Q: The target is a DUF1492 domain-containing protein from Streptococcus, possibly just one domain of it, and the binder is a nanobody.

Target sequence: MSRNQTKAELMLKRLKGLKLSIRELEKEMNCSNILITSPQFSDMKVSGGIRQSQEDKNIAIISQNEWYLDKISELQKEKTKLLDNIYKLDDIGQINVLIAAYLTYDTFEEAWDGLNISSSTFYSIKRKAIIKLNEVISK

Starting nanobody: EVQLVESGGGLVQPGGSLTLSCAASGFTFIEHVMAWYRQAPGKKRELVAFIRADDLTAYMDSVKGRFTISRDNAKNSVYLQMNSLRAEDTAVYYCAAGLQMDNLNSWGQGTLVTVSS

What is the site like?

A: Target residues T80, L83, D84, Y87, K88, I92 and I95 lie in helices, with L89, D90 and D91 in a loop. Numbering is sequential along each chain, without an antibody scheme. All structures and outcomes here are computed predictions, plausible but untested by experiment.

Q: The first variant has F to E at position 50, in CDR2, where the ring rests against the target's Y87, I92 and I95. What happens?

A: Computed binding goes down sharply, and no reliable pose emerges. This hydrophobic patch probably cannot accommodate a charge.

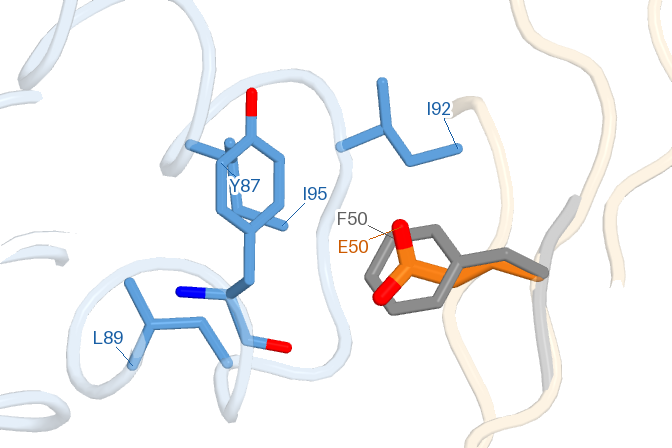
F to E at position 50, overlaid on the starting pose, with the old side chain gray, the new one orange and target Y87, I92 and I95 blue. The close-ups each come from a single predicted structure, whose polar contacts are dashed; the text goes by what most predictions agree on, which may be fewer bonds.

Q: And D to I at position 102, in CDR3, where aspartate touches target L83?

A: It is predicted to bind better and becomes the template, the design that further edits build on. I102 reaches target T80 as well as L83, perhaps fitting better than the short aspartate. Binder M60 also meets target I92, while binder R52 loses its salt bridge to target D84.

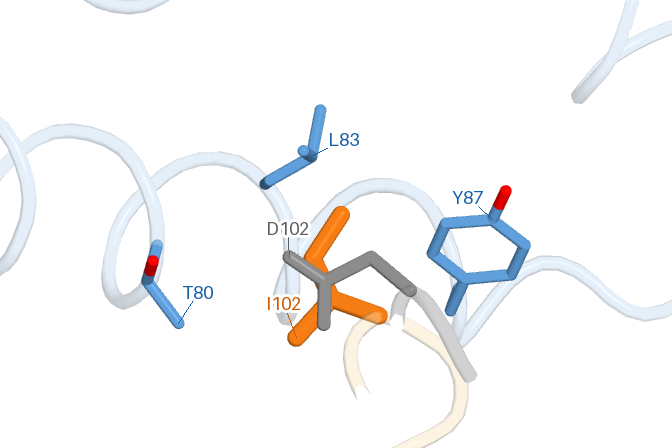
D to I at position 102, beside target T80, L83 and Y87.

Q: What about Q to Y at position 100, in CDR3? The glutamine only grazes target T80 and D84.

A: That scores below the template. Tyrosine merely brushes D84, apparently adding bulk without useful packing.

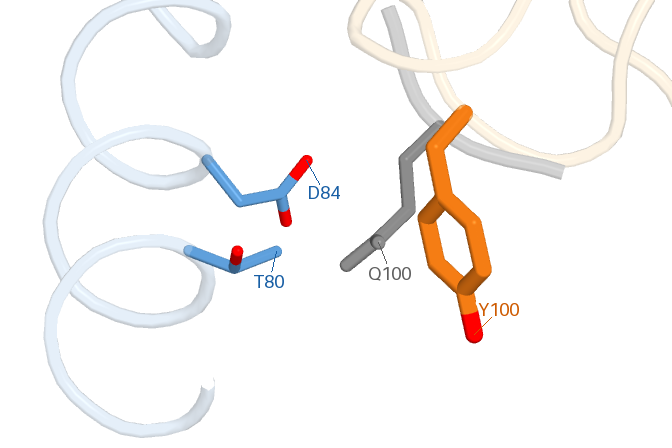
Q to Y at position 100, near target T80 and D84.

Q: How does L to H at position 56 fare? This CDR2 leucine has no consistent target contact.

A: Computed binding goes up, making this the template. H56 hydrogen-bonds to the target backbone at K88 and L89 and lies against K88 and D90, likely anchoring CDR2. Binder R52 regains its bridge to target D84.

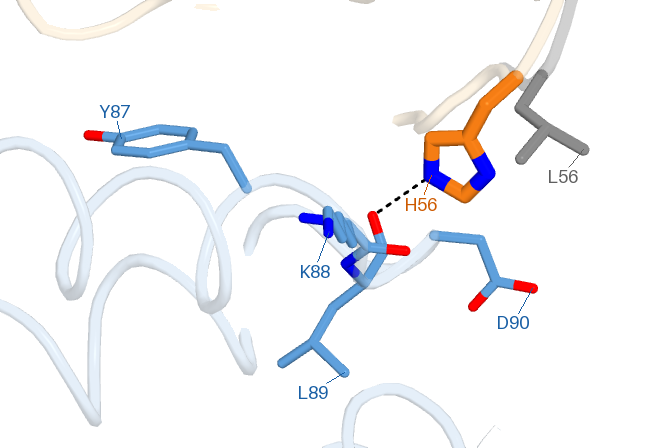
L to H at position 56, with target K88, L89 and D90.

Q: What of F to G at position 50, removing the ring that meets target Y87, I92 and I95?

A: It is a far poorer predicted binder, with no dependable placement. Glycine presumably leaves the patch uncovered.

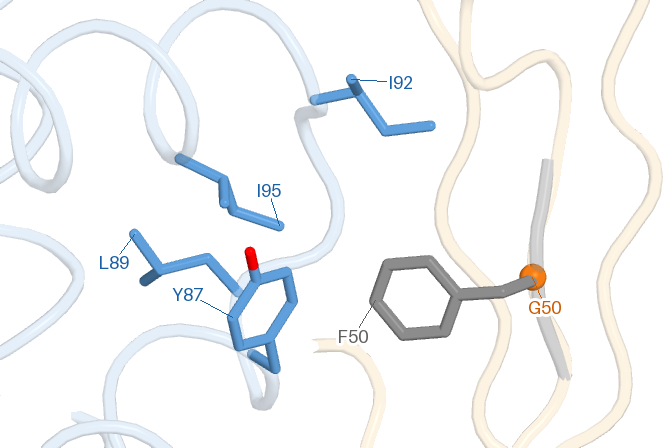
F to G at position 50, overlaid on the template's pose by target Y87, I92 and I95.

Q: Another variant combines F to L at position 50, R to F at position 52 and Y to F at position 59, all in CDR2. F50 covers that patch, R52 bonds with target D84 and the Y87 backbone, and Y59 pairs backbone to backbone with target D90 and I92. The result?

A: It scores far below the template and has no trustworthy pose. Lost packing or polar bonds could be responsible, but this variant cannot separate the edits.

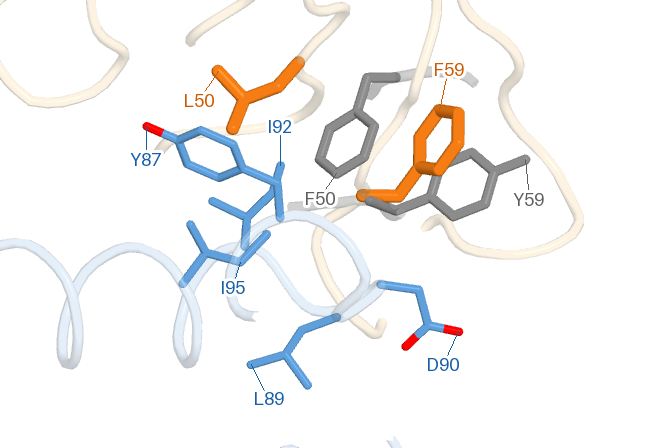
Y to F at position 59 and F to L at position 50, with target Y87, D90, I92 and I95.

Q: And Q to R at position 100, replacing the glutamine that skims target T80 and D84?

A: Computed binding is about level, so the template stays. R100 contacts both and forms a salt bridge with D84, but binder R52 loses its own, suggesting an even trade.

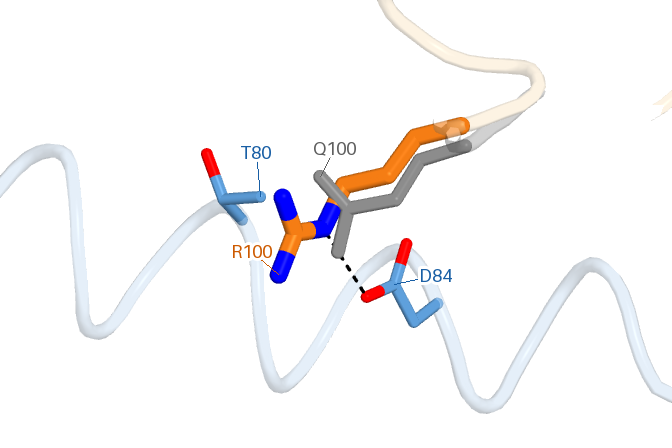
Q to R at position 100, beside target T80 and D84.

Q: Binder H56 bonds to the backbone of target K88 and L89 and touches K88 and D90. What does H to Y at position 56 do?

A: The variant is predicted to bind much worse, and its pose is uncertain. The larger ring probably cannot reproduce histidine's hydrogen-bond geometry.

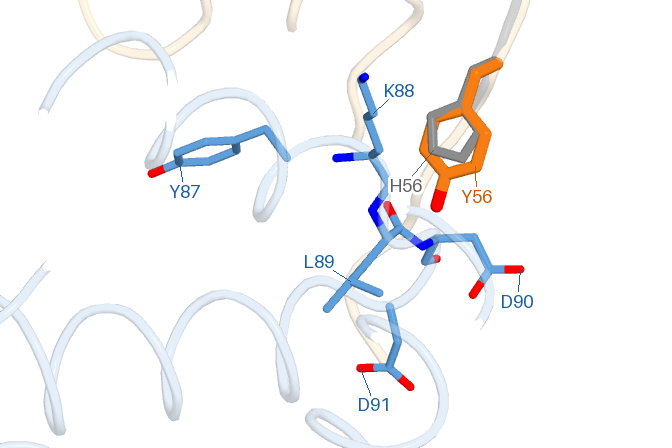
H to Y at position 56, overlaid on the template's pose near target K88, L89 and D90.

Q: What about F to L at position 50 alone, facing target Y87, I92 and I95?

A: It is far inferior by the score. Leucine only brushes Y87 and I95, suggesting that the patch needs a broad ring as well as hydrophobicity. This edit could suffice to explain the earlier combination's drop.

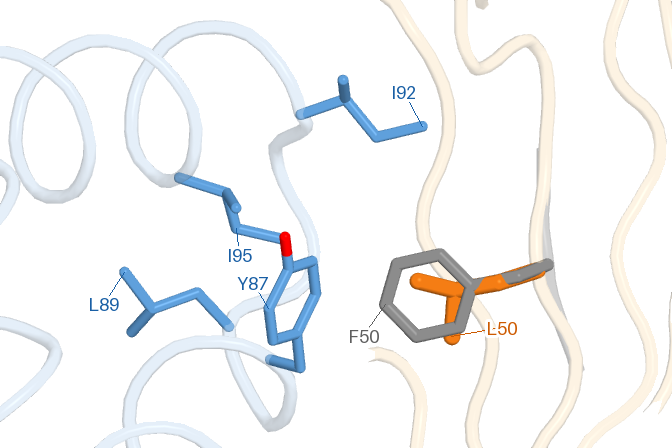
F to L at position 50, facing target Y87, I92 and I95.

Q: Consider I to S at position 30, Q to R at position 100 and I to E at position 102 together. I30, in CDR1, has no stable contact, Q100 grazes target T80 and D84, and I102 now touches target T80, L83 and Y87. How does that compare?

A: It is a better predicted binder, and all three edits enter the template. S30 still lacks a stable contact, R100 rests on target T80, and E102 on target L83. These contacts do not explain the gain, and no single edit can be credited.

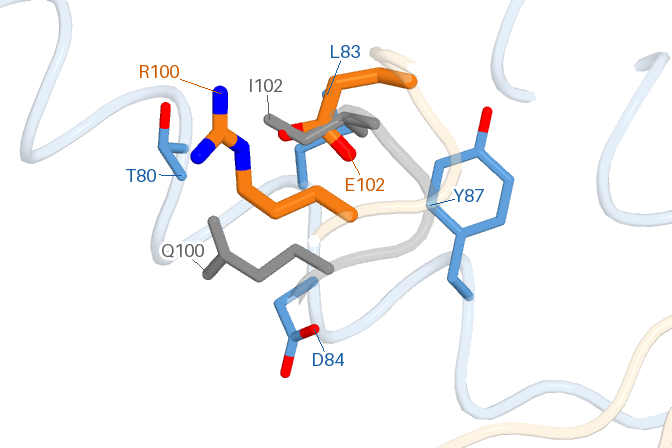
I to E at position 102 and Q to R at position 100, with target T80, L83, D84 and Y87.

Q: And R to D at position 52, where arginine bonds with target D84 and the Y87 backbone?

A: It scores about the same, so the template keeps R52. Binder D52 and D54 both form salt bridges with target K88, and binder H56 gains a hydrogen bond to the target's Y87 backbone, plausibly offsetting the losses.

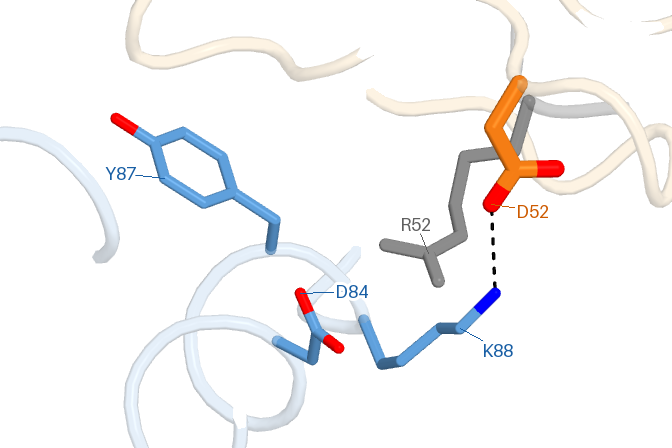
R to D at position 52, near target D84, Y87 and K88.

Q: In CDR2, A58 sits against target D90. What follows from A to N at position 58?

A: Computed binding goes down steeply, leaving no credible pose. There may be too little room for asparagine.

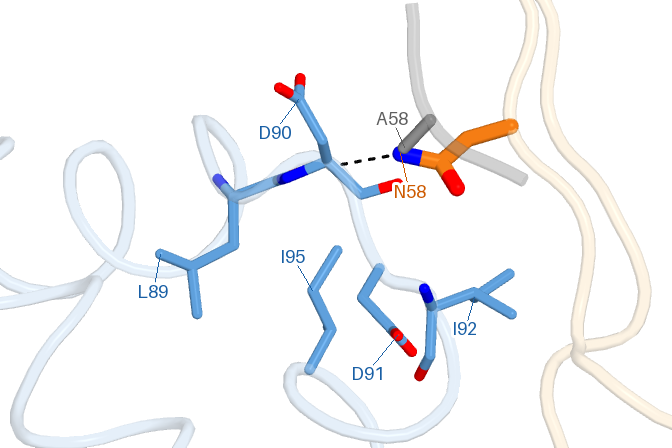
A to N at position 58, beside target L89, D90 and D91.

Q: Take T to K at position 57, R to S at position 100 and E to L at position 102. T57, in CDR2, skims target D90, while R100 and E102 touch target T80 and L83 respectively. What happens?

A: This is inferior to the template by the score. K57 still skims D90, S100 makes no lasting contact, and L102 meets target T80, L83 and Y87. Binder R52 loses its bond to the Y87 backbone. The losses may outweigh the added packing, though no edit is isolated.

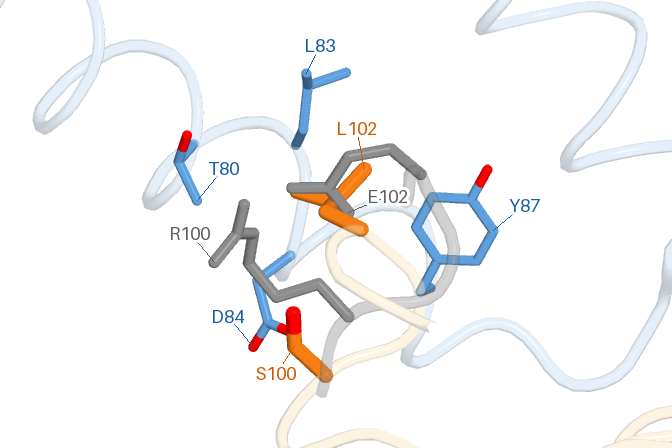
E to L at position 102 and R to S at position 100, with target T80, L83 and Y87.

Q: How about M to Y at position 101, in CDR3, where methionine leans on target Y87?

A: It is predicted to bind far worse. Y101 still touches Y87, but binder R52 loses its bonds to target D84 and Y87. The rigid ring may disturb neighbours that flexible methionine accommodates.

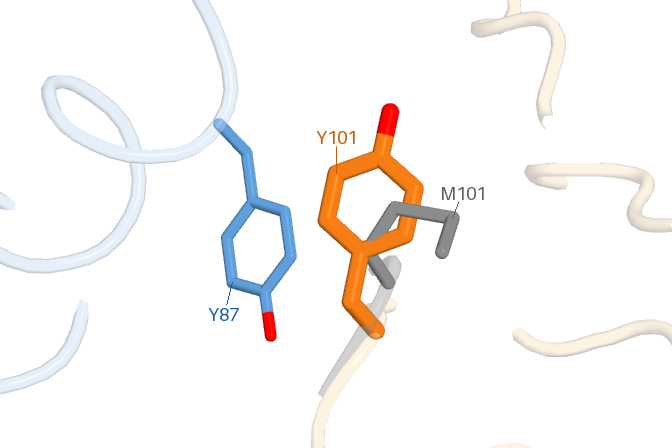
M to Y at position 101, against target Y87.

Q: And A to K at position 58, replacing the alanine against target D90?

A: That scores far below the template, without a reliable pose. Lysine could in principle pair with D90, but as with asparagine, crowding seems likely.

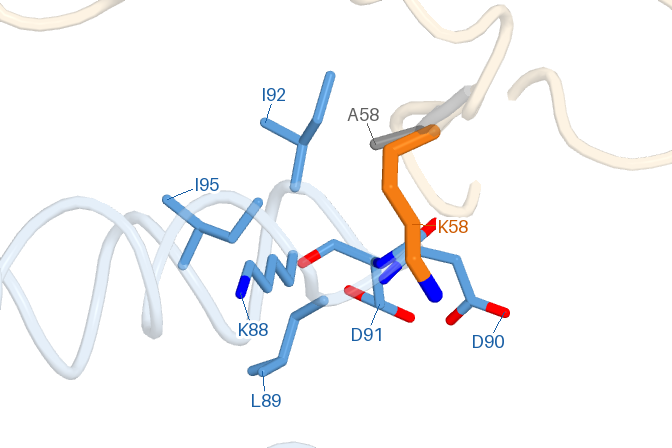
A to K at position 58, overlaid on the template's pose near target D90, D91 and I92.

Q: Which design comes out best overall?

A: The template carrying I to S at position 30, L to H at position 56, Q to R at position 100 and D to E at position 102, relative to the start. It is predicted to bind far better than the starting nanobody, with a confidently modelled interface.

Its sequence: EVQLVESGGGLVQPGGSLTLSCAASGFTFSEHVMAWYRQAPGKKRELVAFIRADDHTAYMDSVKGRFTISRDNAKNSVYLQMNSLRAEDTAVYYCAAGLRMENLNSWGQGTLVTVSS

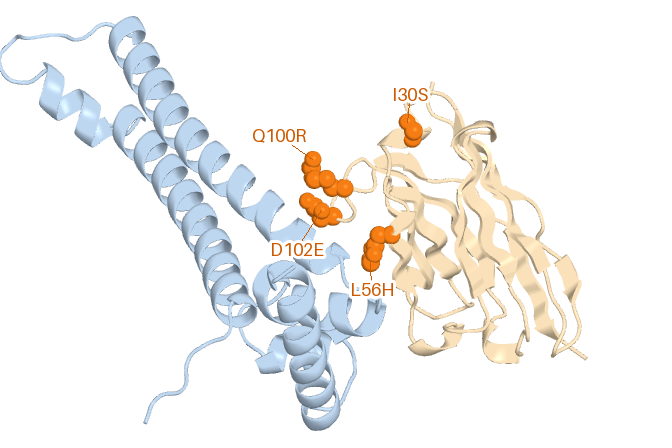
The whole final complex, with the target pale blue, the binder pale orange and side chains that differ from the start as orange spheres.

Q: What does this target want from a binder?

A: The predictions favor an interface centred on CDR2: phenylalanine at 50 over target Y87, I92 and I95, histidine at 56 bonding to the target backbone, and a small alanine at 58 against target D90. Around these, the binder's Y59 backbone pairs with the target's, framework L47 touches target I92, and framework K64 forms a salt bridge with target D91. Position 52 accepts arginine or aspartate, each finding an opposite charge.

In CDR3, they favor flexible methionine at 101. R100 and E102 do well together alongside S30, though their separate contributions are unresolved. The edits to avoid are those that remove the ring at 50, enlarge 58, or put tyrosine at 56, 100 or 101.